# Mutating a minibinder against thymocyte nuclear protein 1

This site on thymocyte nuclear protein 1 posed a problem of charge and shape. Lysines and arginines lay among aromatic and acidic residues, many of them in loops, so a binder had to complement a very polar surface while paying the cost of displacing its water. The binder had 63 residues, beginning with a stretch rich in aspartate and proline. All structures and outcomes described here were computed, and none was tested experimentally.

Target sequence: MNRKRPRSPAGVQYWLMKSEPNKFSIDDLKKCTRSPWDGVRNYAARNNMKLMKVGDCVLFYHSNAKPSGVVGLASVVKTAYPDHTALDPKSEYYDARASKKNPWEMVDVQFEEKFASIVSLEELKKEKKLQAMQLFSQSRLSVQPVEKSEYDHVVSLGRKK

Starting binder: PPDDDDDPDPDEREVIRVFSRLLERGASAAEIRRAYRRLRRRFPGNKDAENFRGHLEFYLDLL

Modelled complex:
């Protein structure tokens, strides 16, 4: 007798995280394997990072690029902690306003997979299954949740490359 | 790494401008909170609410 399929493992969440490849690319992550995801200075994005758990799955998105799109996969390996680059005047991510109380946080991510070629933003736009993604409705959000079905669909597109 | 998509939008820039002016004039925490409530009515929305609250808390911490 066929029972209802179990839902995804409890507590596993799925995210899309944007990075400009000129600053930190999927290849940079592959080289170092594990890296802080620092420099986030948007409160909505920071709040999303505070919800992350170790083992959460990440779509690595290259933004402000030709083309922009999902280039591979990462995983969360350390939950949110203070982003010290906000306090360093030599950092390009320095925020002088943070000296009294640093509101900025970062997570650590680990390299999982690089697709053979990018799943471009144009390709993603054609997919009916992806139309509810915040990627399309939240033009100013670098860290955003995705549904498991959306994550799985993007992964399937990337692995067909 | 910073992303242009994280930059404040025009409504968020207005919030920053209002709070900066109030701070410069020596406004109290109560005055800033009143201004926040008025701005919230002008700019409703989930994403705006989170960023607006972040700015509110930042400026209150500077007092």
């Amino acid at each position: 007798m066929n029972r209802k399929r179990p839902r995804s493992p409890a507590g596993v969440q799925y995210w899309l995280m944007k990075s400009e490849p000129n600053k930190f690319s999927i290849d940079d992550l592959k080289k170092c394997t594990r890296s802080p995801w620092d420099g986030v200075r948007n409160y909505a994005a920071r709040n999303n990072m505070k919800l992350m758990k170790v083992g959460d799955c990440v779509l690595f998105y290259h933004s402000n690029a030709k083309p922009s799109g999902v280039v591979g996969l990462a995983s969360v390996v350390k939950t949110a902690y203070p982003d010290h680059t906000a306090l360093d005047p030599k950092s390009e991510y320095y925020d002088a306003r943070a000296s009294k109380k640093n509101p900025w946080e970062m997570v650590d991510v680990q390299f999982e997979e690089k697709f053979a070629s990018i799943v471009s933003l144009e390709e993603l736009k054609k997919e009916k299954k992806l139309q509810a993604m915040q990627l399309f409705s939240q033009s100013r959000l670098s860290v955003q949740p995705v549904e498991k079905s959306e994550y799985d669909h993007v992964v399937s597109l990337g692995r067909k490359k | 790494p910073p992303d242009d998509d994280d930059d404040p939008d025009p409504d968020e820039r207005e919030v920053i401008r209002v709070f900066s002016r109030l701070l410069e004039r020596g406004a109290s925490a109560a005055e800033i909170r009143r201004a926040y409530r008025r701005l919230r009515r002008r700019f409703p929305g989930n994403k705006d609410a989170e960023n607006f609250r972040g700015h509110l808390e930042f400026y209150l911490d500077l007092l």

The starting binder, which had no reliable modelled placement on the target, served as the first lead. Each step mutated the current lead and was compared with it. Mutations always refer to the binder.

## Step 1: D5→Y and G54→M

On this prediction, D5→Y with G54→M would make binding weaker. The pair put larger side chains in the N-terminal loop and helix 3, but the variant had no dependable placement either, leaving no contacts to interpret.

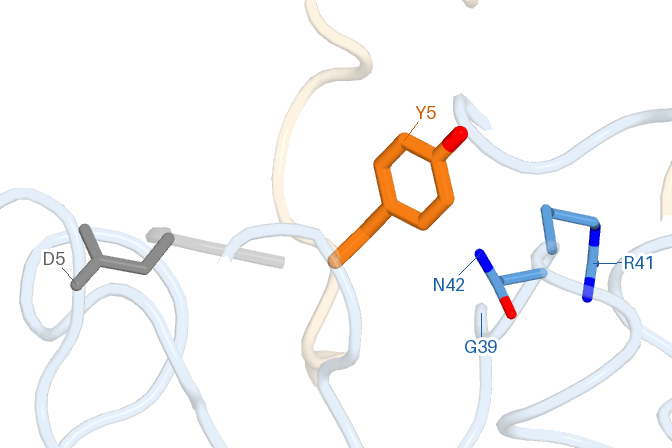
D5→Y near target G39, R41 and N42, with the old binder laid onto the new pose; close-ups show old side chains in gray, new ones in orange and target residues in blue. Throughout, dashed lines are the polar contacts of just the one model drawn; some don't hold up in repeat predictions, and the text doesn't count them.

## Step 2: D5→E and G54→S

Applied to this binder, D5→E with G54→S was predicted to be detrimental to binding. A longer acid in the loop and a small hydroxyl group in helix 3 left the pose unresolved.

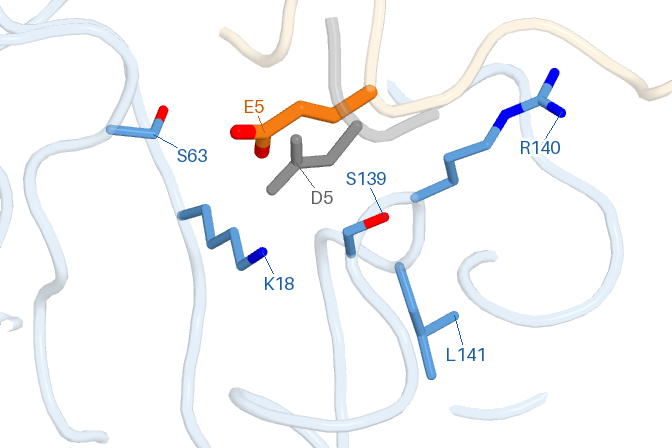
D5→E near target K18, S139 and R140.

## Step 3: P2→E and F58→I

The variant with P2→E and F58→I bound the target worse in the model. It added charge near the N-terminus and removed an aromatic ring from helix 3, and its position remained uncertain.

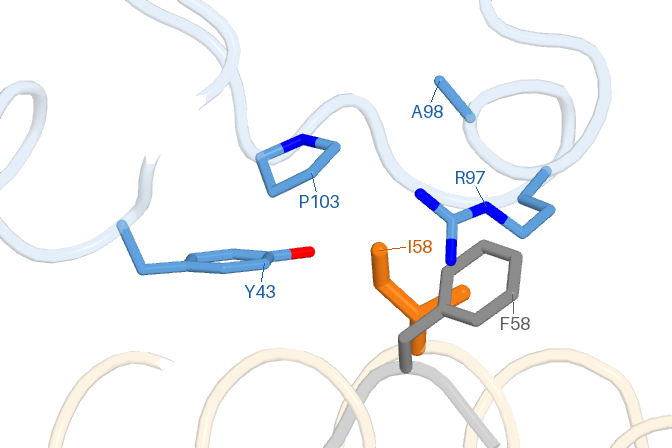
F58→I near target Y43, R97 and P103.

## Step 4: D48→G and G54→D

Computationally, the binder carrying D48→G and G54→D bound unfavorably compared with the current lead. In effect, an acid moved from the loop before helix 3 into the helix itself, and no credible pose emerged.

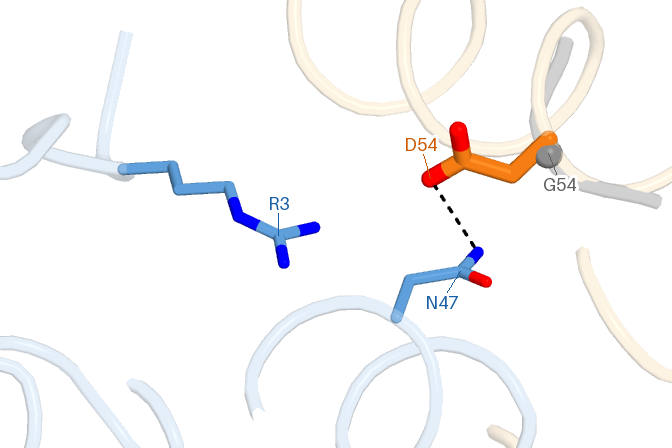
G54→D near target R3 and N47, with the old binder laid onto the new pose.

## Step 5: D6→I and F58→I

Relative to the current lead, D6→I with F58→I weakened the predicted association. Branched hydrocarbons replaced a loop acid and a helix ring. Without a trustworthy complex, the cause could not be traced, and the starting binder remained the lead.

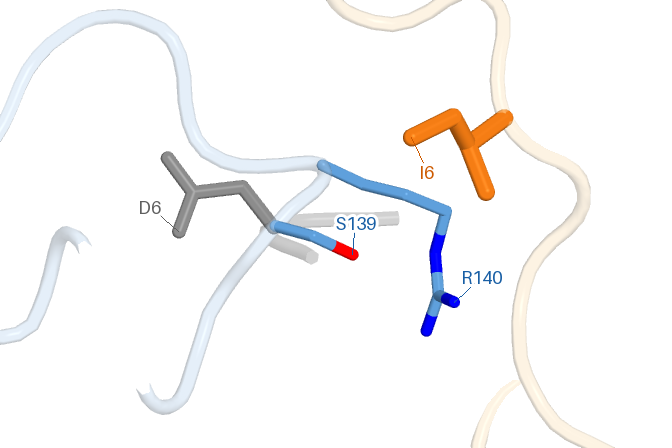
D6→I near target S139 and R140, with the old binder laid onto the new pose.

## Step 6: K47→T

On this prediction, K47→T would make binding much stronger. The binder now took up a defined pose, yet T47, in the loop before helix 3, made no lasting contact with the target. The benefit was probably indirect: removing a positive charge may have eased the approach to a basic surface, or threonine may have shaped the loop. K47→T was carried forward.

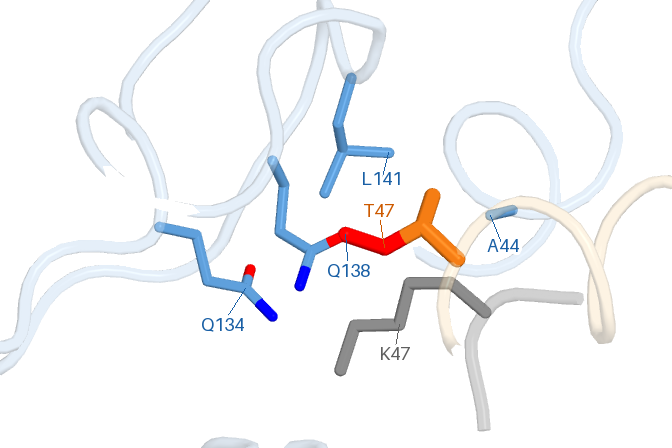
K47→T near target A44, Q138 and L141.

## Step 7: N46→I and E50→Q

Applied to this binder, N46→I with E50→Q was predicted to be highly detrimental to binding. Loop position 46 had no persistent target contact in either form. In helix 3, E50 had formed a salt bridge with target R5 and a hydrogen bond with target N47, whereas neutral Q50 kept only the contact with target A44. The lost charge was a plausible cause, although N46→I may have contributed and other contacts also rearranged.

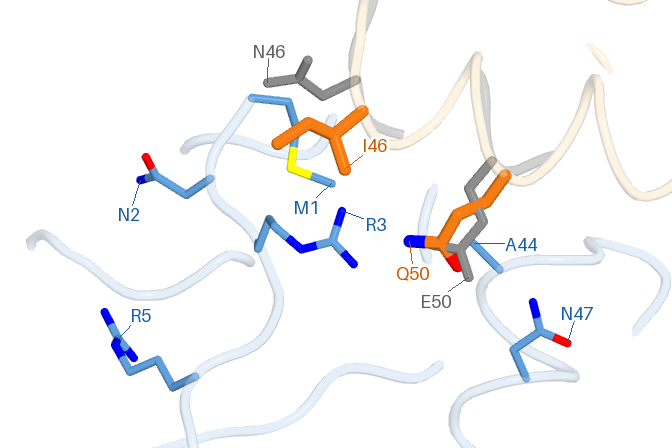
E50→Q and N46→I, with target R5, A44 and N47.

## Step 8: E50→F

The E50→F variant bound the target far worse in the model and no longer had a reliable pose. Phenylalanine could reproduce neither the salt bridge to target R5 nor the hydrogen bond to target N47. Together with step 7, this suggested that the position needed its carboxylate.

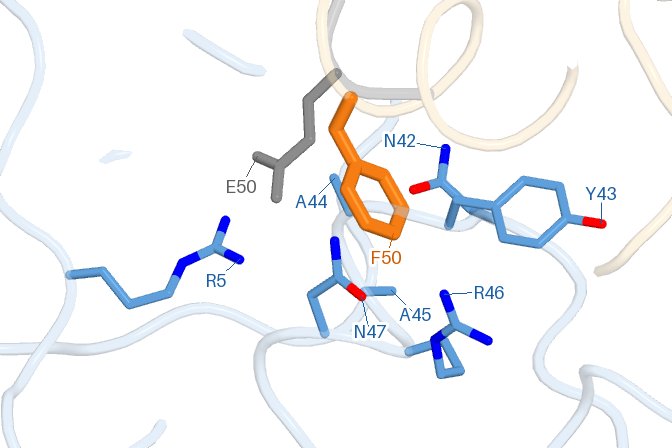
E50→F near target R5, A44 and N47, with the variant laid onto the earlier design's pose.

## Step 9: I16→N and L62→F

Computationally, the binder carrying I16→N and L62→F bound very unfavorably compared with the current lead. I16 in helix 1 had rested against target R97, and L62 in helix 3 against target K100, both of which offer hydrocarbon stems to nonpolar neighbors. The variant lost its defined placement, perhaps through added polarity at 16, added bulk at 62, or both.

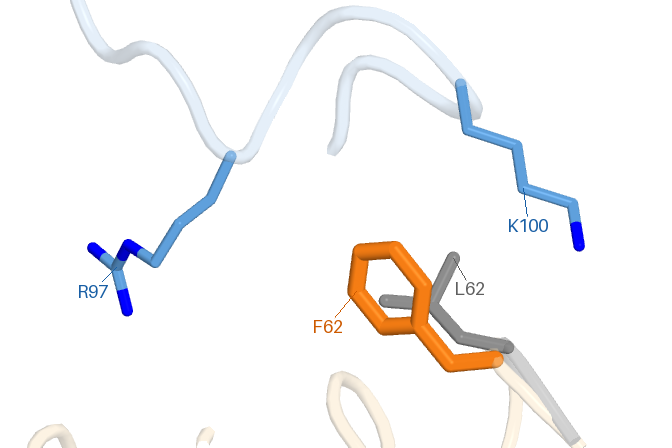
L62→F near target R97 and K100, with the variant laid onto the earlier design's pose.

## Step 10: D7→M and F58→Y

Relative to the current lead, D7→M with F58→Y strengthened the predicted association. In the N-terminal loop, M7 kept the backbone hydrogen bond to target R140 and added contact with target R41. In helix 3, F58 had lain against target R97 and P103. Y58 lay against target K101 and P103 and hydrogen-bonded to the backbone of target R97 and K101, presumably through its new hydroxyl. Either mutation could have supplied the gain, and both were carried forward.

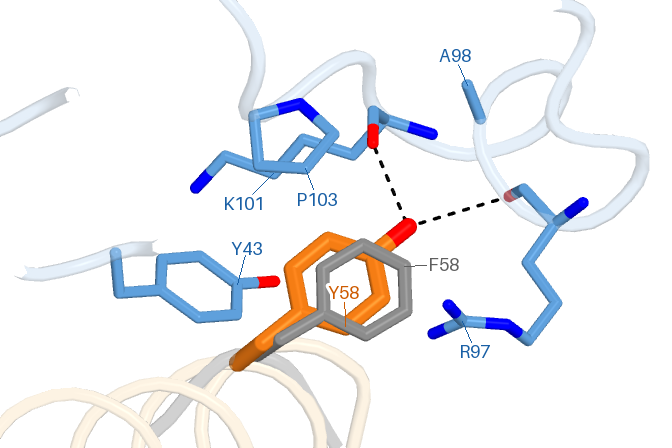
F58→Y with target R97, K101 and P103.

## Step 11: P2→E

On this prediction, P2→E would make binding much weaker. P2 had nestled against target G39 and V40, while E2 found no stable partner. The pose shifted: binder G45 and T47 reached target Q138, but binder D4 and D5 lost their salt bridges to target K23 and K18, respectively. The rigid, nonpolar proline had probably helped position the loop.

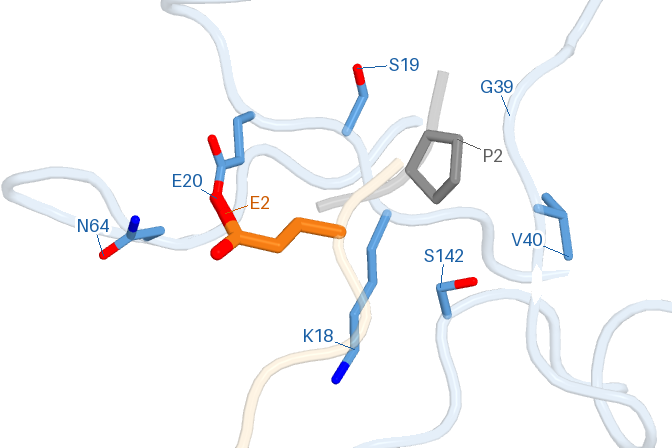
P2→E near target E20, G39 and V40.

## Step 12: D6→N and N51→E

Applied to this binder, D6→N with N51→E was predicted to be strongly detrimental to binding. Loop residue D6 had hydrogen-bonded to target S142 and touched target V40; N6 did neither, though it stayed beside target R41 and N42. In helix 3, E51 added hydrogen bonds to target N42 and the A44 backbone. Binder D5 and M7 also lost contacts, so disruption of the N-terminal loop may have outweighed these gains, but the two mutations were not separated.

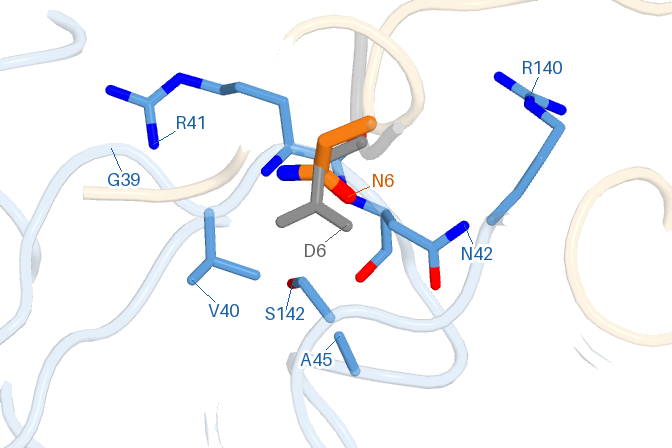
D6→N with target R41, N42 and S142.

## Step 13: D5→S and F19→L

The variant with D5→S and F19→L bound the target better in the model. S5 gave up the salt bridge to target K18 but still lay against target R140 and kept its backbone hydrogen bond there. Position 19, in helix 1, had no regular target contact before or after. Elsewhere, binder D6 gained a hydrogen bond to the backbone of target R41, and binder L62 met target K100. A subtle reseating may explain the gain, which could not be assigned to either mutation. Both were carried forward.

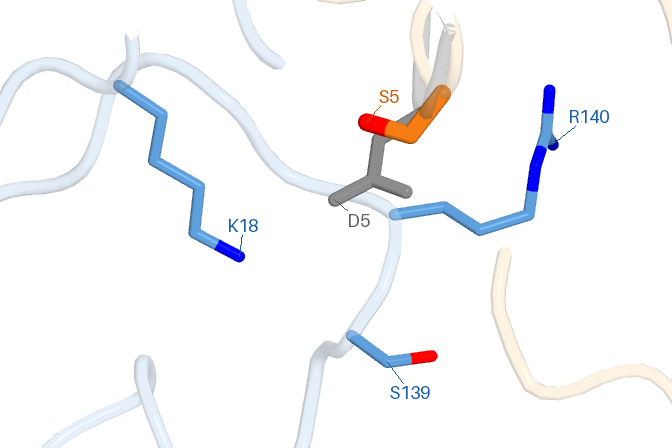
D5→S with target K18, S139 and R140.

## Step 14: P8→Y and D9→E

Computationally, the binder carrying P8→Y and D9→E bound unfavorably compared with the current lead. P8 had only grazed target R140, whereas Y8 hydrogen-bonded to target D95 and R97 and touched target W104. E9 lost the salt bridge that D9 had made with target R140, although binder D11 formed one. Binder D4, S5 and D6 all lost polar contacts, suggesting that the new interactions came at the expense of the loop's fit.

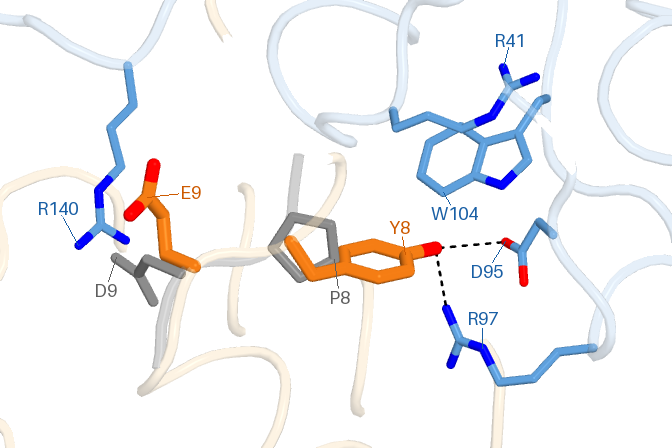
P8→Y and D9→E, with target D95, R97, W104 and R140.

## Step 15: R25→A

Relative to the current lead, R25→A left the predicted association essentially unchanged. Neither side chain at this helix 1 position engaged the target consistently, so removing positive charge was evidently not useful everywhere. The mutation was not kept.

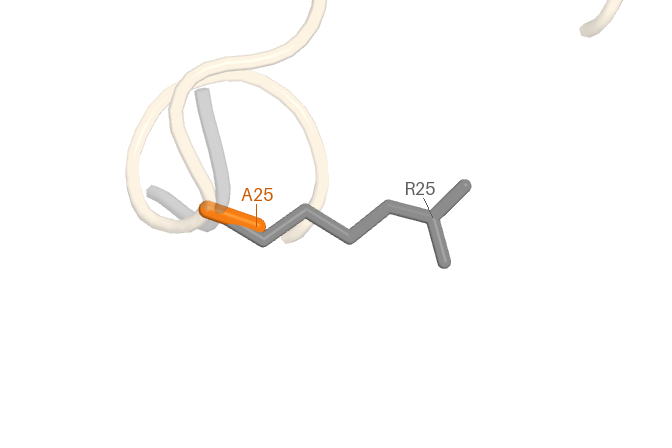
R25→A, with no target residue close enough to be drawn.

## Step 16: M7→N and E24→D

On this prediction, M7→N with E24→D would make binding little different. N7 retained the backbone hydrogen bond to target R140 but lost the contact with target R41. In helix 1, D24 formed a salt bridge to target K100 that E24 had lacked, while binder D4 and D48 lost theirs to target K23 and R140. Gains and losses may have cancelled, and neither mutation was kept.

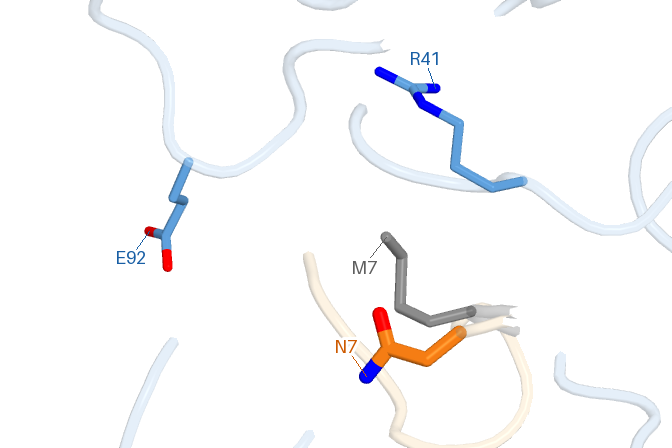
M7→N near target R41 and E92.

## The design with K47→T, D7→M, F58→Y, D5→S and F19→L

The best design overall came from step 13. It had a confidently modelled interface and was predicted to bind far better than the starting binder.

Final binder: PPDDSDMPDPDEREVIRVLSRLLERGASAAEIRRAYRRLRRRFPGNTDAENFRGHLEYYLDLL

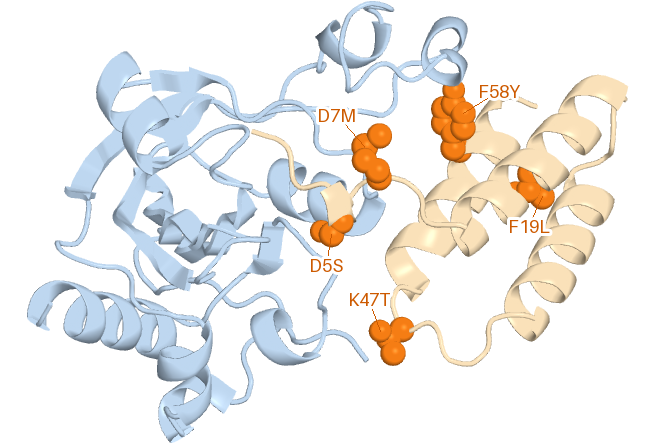
The final complex, with the target in pale blue, the binder in pale orange and side chains that differ from the start as orange spheres.

## What the predictions favored

The predictions favored acids placed against specific basic residues. Binder E50, paired with target R5, had the clearest support. In the final model, binder D9, E12 and D48 surrounded target R140, D4 paired with target K23, and D61 with target K101. Threonine was strongly preferred to lysine at binder position 47, despite making no lasting contact.

The binder's N-terminal loop appeared to depend on shape as well as charge. The favored version kept proline at 2, aspartate at 6 for hydrogen bonds to target S142 and the R41 backbone, and backbone bonds from positions 5 and 7 to target R140. On the helices, the favored design set aliphatic I16 and L62 against target R97 and K100, and the ring and hydroxyl of Y58 at target R97, K101 and P103, although these positions were only changed in pairs.

The predictions argued against removing the acid at binder position 50, placing one at position 2, or adding contacts at the cost of those that seated the N-terminal loop.